Scientist: The target is a MarR family transcriptional regulator from the melanogaster group, possibly just one domain of it: MSSENSSDYREKEDDDMERIVWEGMDVLGASISKMTILQMVSVATDQKVLKIVDSVDEAIDNLIGKGLVCKQNGKYQIVNSKESAAELEKIGV

The starting nanobody, numbered sequentially along the chain like the target, is: QVQLVESGGGLVQAEGSLRLSCLVSGDTSGTLFLGWYRQAPGKQREFVARISIFGSTDYADSVRGRFTISKDNSKKTLYLQMGSLQPEDTAVYYCRLRTPNSYWGQGTQVTVSS

Predicted complex (target, then binder):
Amino acid sequence: MSSENSSDYREKEDDDMERIVWEGMDVLGASISKMTILQMVSVATDQKVLKIVDSVDEAIDNLIGKGLVCKQNGKYQIVNSKESAAELEKIGV
Amino acid sequence: QVQLVESGGGLVQAEGSLRLSCLVSGDTSGTLFLGWYRQAPGKQREFVARISIFGSTDYADSVRGRFTISKDNSKKTLYLQMGSLQPEDTAVYYCRLRTPNSYWGQGTQVTVSS
């Protein structure tokens, strides 16, 4: 099935996975390995890790670039600070 | 393949309520969000509400406090409860399933009379 009424709609596609990854990390808390992030997204979306790894990796990299996630000692954690509040609104948090 | 079928639209008086439904069928693996959008005559399609796979919700400012999005996974159905309806809510309402791709329903007309 296809939608015939979407011709005038422009979609911002690049931050949907970013929102999902950030939400999952916020639920998990503290310092989280990449495999744990992948497994959480895999279960939530009913997709194998292999199918999602590239999109999750890209989402994590983008979140780091926006200052919403940081990486320390091979693990990741969300950043909740004044400077990150505006970026959180852009991805719908 | 995924199919989305909206229902529950119709004519309703101002200040009234209406509940839209969207039946989702097919392979929904990869779903990130389910949502509602609307398009009034002569306007671009606009965001109304969405719910993430984790259950969090977002609303457009124009509907916040009046509309509630929800889902029932056992019925594979997305809902939009619309309250305090006004003539400016008149539009065709579309259900959307967001994976890396987008899937849209055919839409259901909502008309709010003054």
């Amino acid at each position: 099935m296809s939608s015939e009424n979407s011709s005038d709609y422009r979609e911002k596609e690049d931050d949907d996975m970013e929102r999902i990854v950030w939400e999952g990390m916020d639920v998990l808390g503290a310092s989280i390995s990449k495999m744990t992030i992948l497994q959480m997204v895999s279960v939530a979306t009913d997709q194998k890790v292999l199918k999602i790894v590239d999109s999750v990796d890209e989402a994590i990299d983008n979140l780091i670039g926006k200052g919403l996630v940081c990486k320390q000692n091979g693990k990741y954690q969300i950043v909740n600070s004044k400077e990150s509040a505006a970026e959180l609104e852009k991805i719908g948090v | 393949q995924v199919q989305l079928v909206e229902s529950g639209g119709g004519l309703v008086q101002a200040e009234g309520s209406l509940r839209l439904s969207c039946l989702v069928s097919g392979d929904t693996s990869g779903t990130l969000f389910l949502g509602w959008y609307r398009q009034a005559p002569g306007k671009q399609r606009e965001f109304v509400a969405r719910i993430s796979i984790f259950g969090s919700t977002d609303y457009a400012d124009s509907v916040r406090g009046r509309f509630t999005i929800s889902k029932d996974n056992s019925k594979k159905t997305l809902y939009l409860q619309m309250g305090s309806l006004q003539p400016e809510d008149t539009a065709v309402y579309y259900c959307r399933l967001r994976t890396p791709n987008s899937y849209w329903g055919q839409g259901t007309q909502v008309t709010v009379s003054s």

Colleague: Every structure and effect here comes from computation, and none is measured.

Scientist: The first step is F54->K in the nanobody's CDR2, where F54 lies against the target's I20, E23, G24, M40 and A44. What happens?

Colleague: Predicted binding is much weaker, with no reliable placement of the nanobody. That patch is mostly nonpolar, so a charged lysine is probably a poor substitute for the ring, even with E23 nearby.

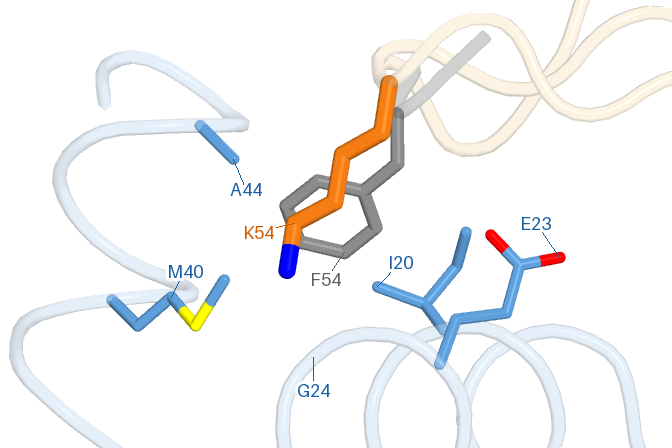
F54->K laid onto the earlier pose near I20, E23, G24, M40 and A44, with the old side chain gray, the new one orange and target residues blue. Dashes in these pictures mark polar contacts in a single prediction; the text counts only contacts that most of the models share.

Scientist: What about L32->F in CDR1? The leucine rests on the target's D16, M17 and I20.

Colleague: It leaves predicted binding far weaker and the pose uncertain. A rigid ring may be too bulky for this spot along the target helix.

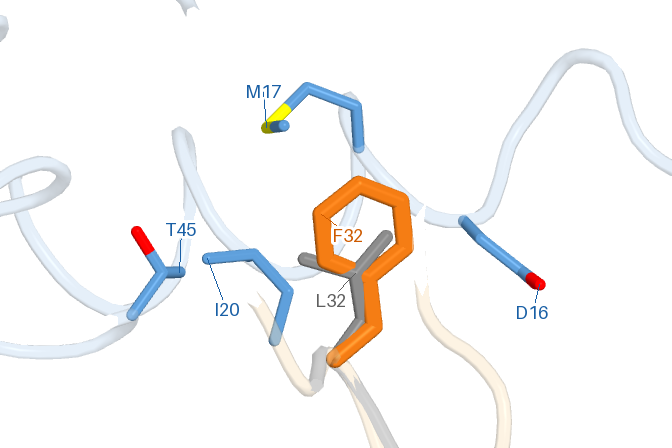
L32->F laid onto the earlier pose, beside the target's D16, M17, I20 and T45.

Scientist: R96 in CDR3 only grazes the target's Y9. How does R96->L do?

Colleague: Much weaker binding is predicted, and no dependable pose emerges. So faint a contact doesn't explain that. The arginine might support the nanobody's own loop, or offer useful charge to an acidic target.

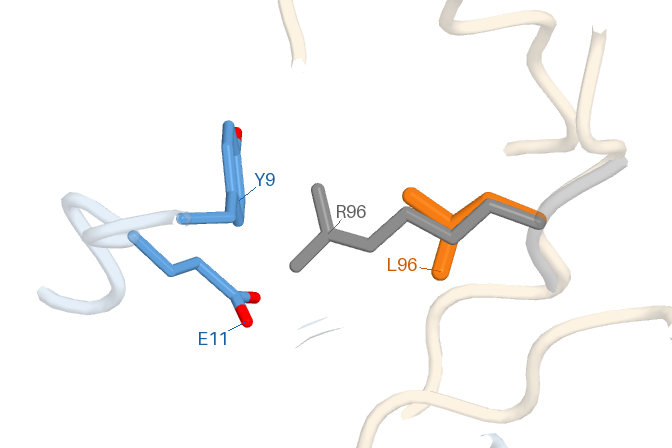
R96->L laid onto the earlier pose, with the target's Y9 and E11.

Scientist: Next is S52->G in CDR2, where the serine hydrogen-bonds to the target's E23.

Colleague: Predicted binding weakens sharply, without a trustworthy pose. Glycine has no hydroxyl to offer E23 and also makes a backbone more flexible, so either could be responsible.

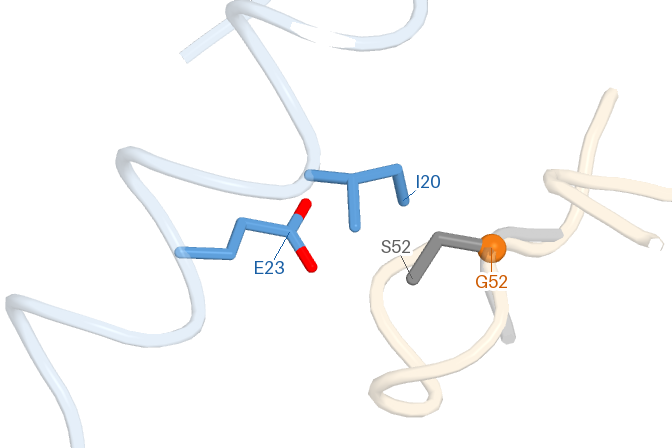
S52->G laid onto the earlier pose, near the target's I20 and E23.

Scientist: G30 in CDR1 forms a backbone-to-backbone hydrogen bond with the target's T45. And with G30->R?

Colleague: Predicted binding is far weaker, and the complex has no clear arrangement. Arginine keeps the backbone atoms, but the close approach may depend on glycine's small size or its unusual range of backbone angles.

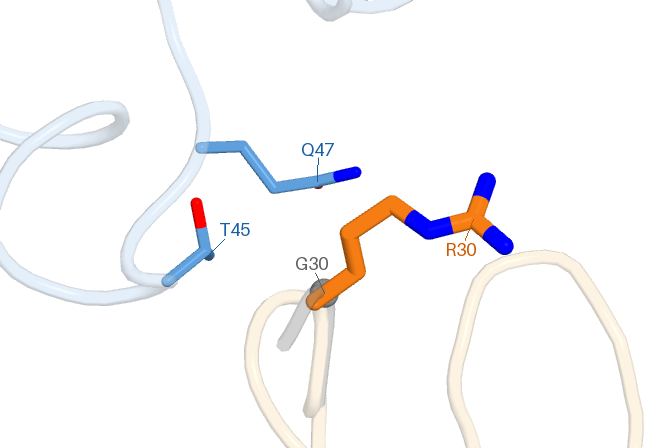
G30->R laid onto the earlier pose, by the target's T45 and Q47.

Scientist: R50 in CDR2 makes a salt bridge with the target's D16, while sitting near the target's similarly charged R19. What does R50->E do?

Colleague: It makes predicted binding much weaker and leaves the pose unresolved. Glutamate could in principle pair with R19, but it would also face the negative D16, and it gives up whatever arginine's shape provides.

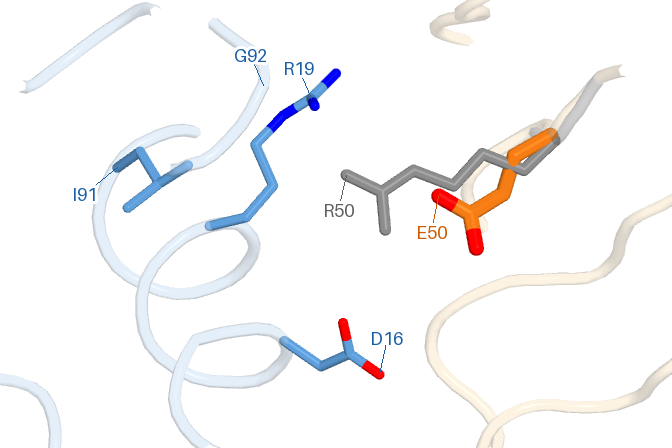
R50->E laid onto the earlier pose, with the target's D16, R19, I91 and G92.

Scientist: And R50->K, which keeps a positive charge at the position that pairs with D16?

Colleague: That also gives far weaker predicted binding and no reliable pose. Charge alone seems insufficient. Arginine's longer reach and flat guanidinium group, which can donate several hydrogen bonds, may be what matters.

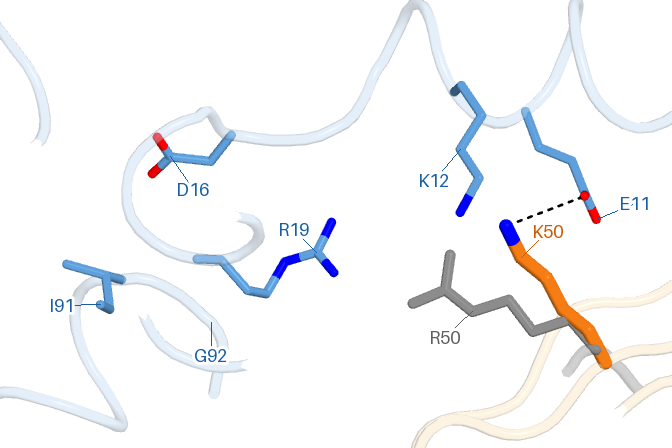
R50->K with the target's E11, K12, D16, R19, I91 and G92.

Scientist: Then comes P100->S in CDR3. The proline has no consistent contact with the target.

Colleague: Predicted binding is stronger, and this design becomes the template. The serine makes no lasting contact either, so the contacts don't explain the gain. Removing proline's backbone constraint might let CDR3 settle more comfortably.

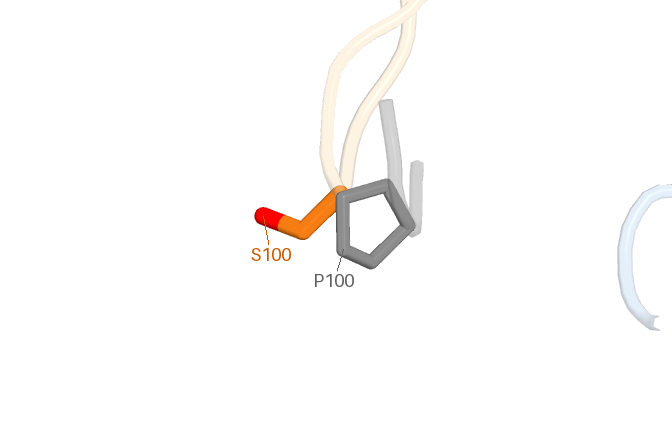
P100->S, with no target residue close enough to be drawn.

Scientist: With S100 in place, what about F54->W? In this template F54 touches the target's I20, E23, G24 and A44.

Colleague: Predicted binding is essentially unchanged, so the template keeps F54. Tryptophan lies against I20, G24, M40 and A44 and hydrogen-bonds to the backbone of I20, while the nanobody's S52 loses its bond to E23. Those changes may cancel out. Taken with the lysine result, this suggests the patch suits an aromatic ring.

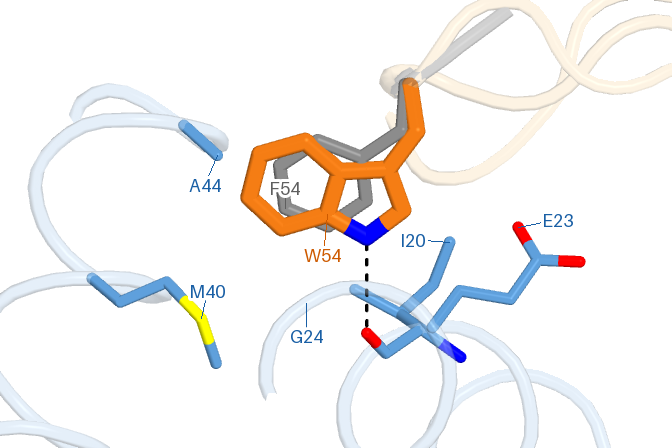
F54->W among the target's I20, E23, G24, M40 and A44.

Scientist: S56 in CDR2 hydrogen-bonds to the target's R19 and E23. How does S56->R fare?

Colleague: The prediction is for stronger binding, so R56 joins S100 in the template. The pose shifts, and the arginine lies along E23 and D26, forming a salt bridge with D26. Its length probably lets it reach an acidic partner that serine cannot.

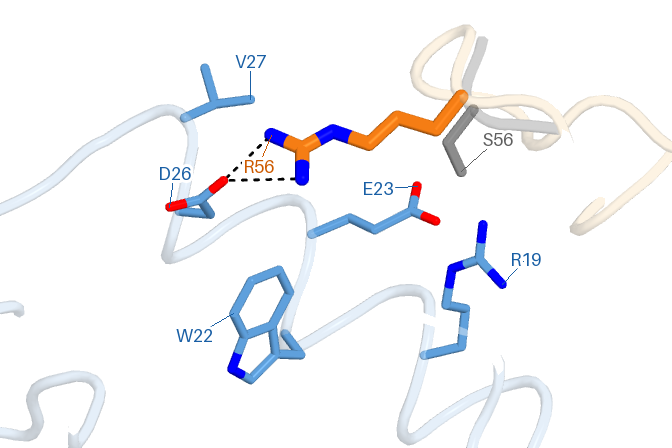
S56->R with the target's R19, W22, E23, D26 and V27.

Scientist: On that template, the next mutation is R50->L. R50 still pairs with the target's D16, close to R19.

Colleague: Predicted binding becomes much weaker, with no settled pose. Leucine would remove the repulsion from R19, but it offers D16 no polar partner. With glutamate and lysine faring similarly, the position seems to need arginine's combination of charge and shape.

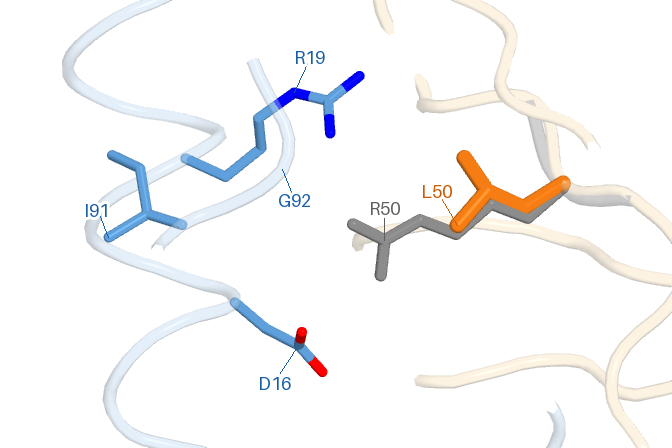
R50->L laid onto the earlier pose, near the target's D16, R19, I91 and G92.

Scientist: What about L32->V? Here the leucine touches the target's D16 and I20.

Colleague: Predicted binding is weaker. Valine still meets both residues, but the pose shifts, and the nanobody loses F33's contact with I20 and R50's salt bridge with D16. The shorter, beta-branched side chain may hold the helix at a less favorable position.

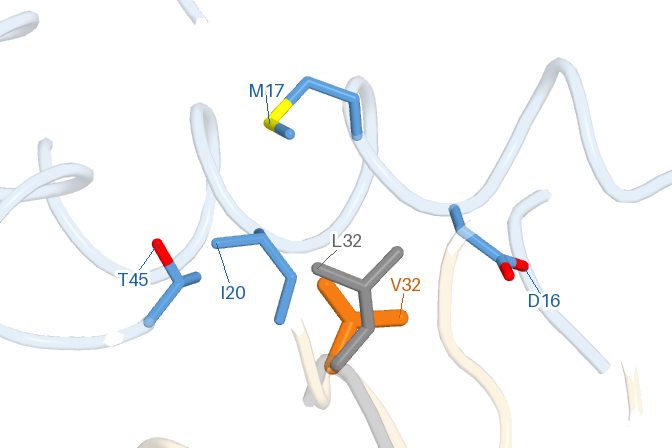
L32->V beside the target's D16, M17, I20 and T45.

Scientist: I53 in CDR2 sits against the target's I20 and A44. What comes of I53->V?

Colleague: There is little change in predicted binding, and I53 stays. The pose shifts, yet valine touches the same residues. A slightly smaller branched hydrophobic side chain appears to be enough here.

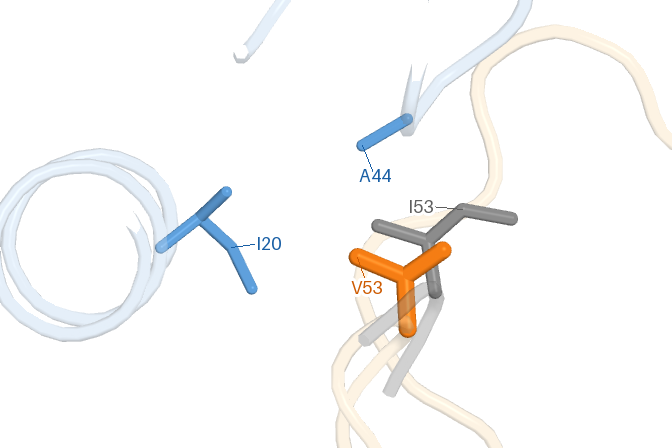
I53->V next to the target's I20 and A44.

Scientist: Now F33->W in CDR1, where the phenylalanine covers the target's D16, R19 and I20.

Colleague: Binding is predicted to be weaker. The nanobody adopts a different pose, with the tryptophan against E23 and V27, farther along the helix. The larger ring probably doesn't fit the original site, although position 54 accepts the same swap.

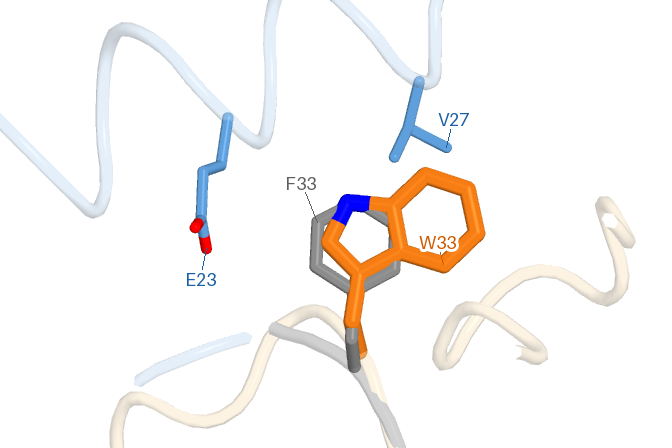
F33->W with the old binder laid onto the new pose, near the target's E23 and V27.

Scientist: R56 lies along the target's E23 and makes the salt bridge with D26. What does R56->M give?

Colleague: Far weaker predicted binding. Methionine keeps the contact with E23 but loses D26. A long side chain alone apparently isn't enough, and a nonpolar one is probably a poor match for these acidic neighbors.

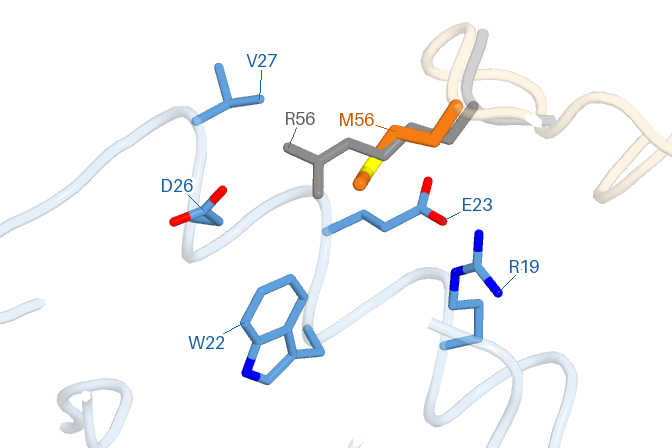
R56->M with the target's R19, W22, E23, D26 and V27.

Scientist: And R56->G, which removes the side chain that reaches E23 and D26?

Colleague: Predicted binding is weaker, so the template retains R56. Glycine only brushes R19 and E23, the pose shifts, and the nanobody's L32 loses touch with D16. The missing salt bridge is again a likely cause, though the contacts don't show why glycine costs less than methionine.

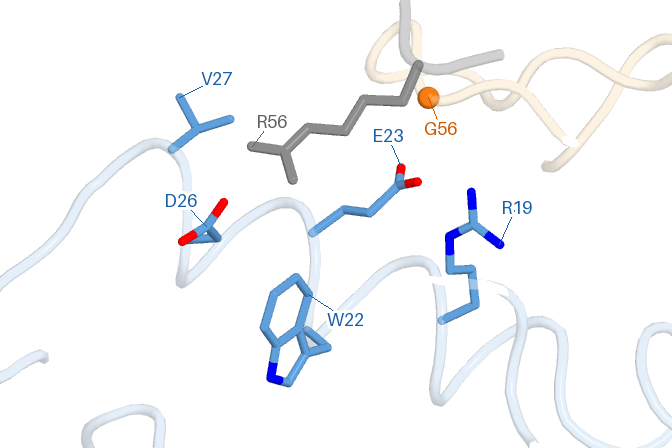
R56->G near the target's R19, W22, E23, D26 and V27.

Scientist: What happens with L32->K, replacing the leucine that rests on the target's D16 and I20?

Colleague: Predicted binding holds about level, and the template keeps L32. Lysine touches D16, M17 and I20 in a shifted pose. The nanobody's R50 trades its D16 salt bridge for a hydrogen bond to the backbone of the target's G92, and I53 loses contact with I20. Lysine's flexible carbon chain may stand in for leucine in a way that short valine and bulky phenylalanine cannot.

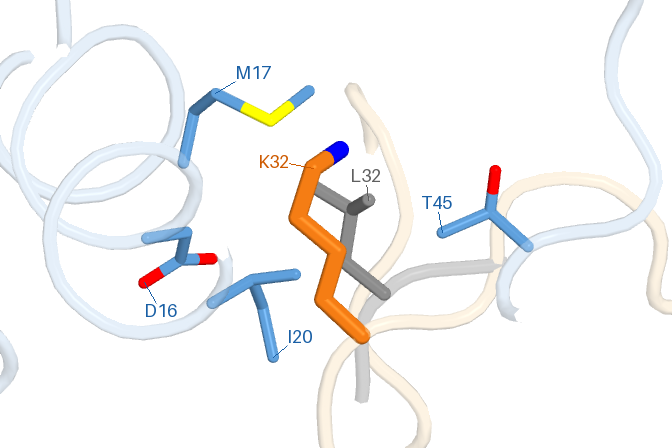
L32->K beside the target's D16, M17, I20 and T45.

Scientist: Which design comes out best overall?

Colleague: The one carrying P100->S and S56->R. Its predicted binding is much stronger than the starting design's, although the modelled interface is only moderately certain. Its sequence is: QVQLVESGGGLVQAEGSLRLSCLVSGDTSGTLFLGWYRQAPGKQREFVARISIFGRTDYADSVRGRFTISKDNSKKTLYLQMGSLQPEDTAVYYCRLRTSNSYWGQGTQVTVSS

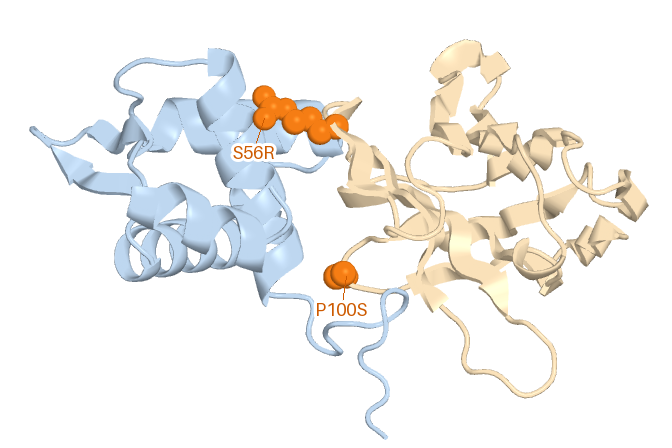
The whole final complex, with the target pale blue, the nanobody pale orange and the side chains that differ from the start as orange spheres.

Scientist: So what does this target want from a binder?

Colleague: The predictions favor nonpolar side chains around the target's I20, with polar partners for the acidic residues nearby. On the nanobody, that means an aromatic ring at 54, either F or W, facing I20, G24, M40 and A44. They also favor I or V at 53, phenylalanine at 33, and leucine at 32, where lysine is tolerated.

For the polar contacts, they favor R56 reaching the target's D26, R50 beside D16, and S52 by E23. The nanobody's D58 and R98 also form modelled salt bridges, with R19 and D16 respectively, but no step tests them. Glycine is preferred at 30, where the backbone meets the target's T45. In CDR3, R96 and S100 are favored for reasons the contacts don't reveal.

The changes to avoid, by these predictions, are extra bulk at 30, 32 or 33, valine at 32, lysine at 54, glycine at 52, and trading away the arginine at 50, 56 or 96. At 50, even lysine is predicted to bind far more weakly.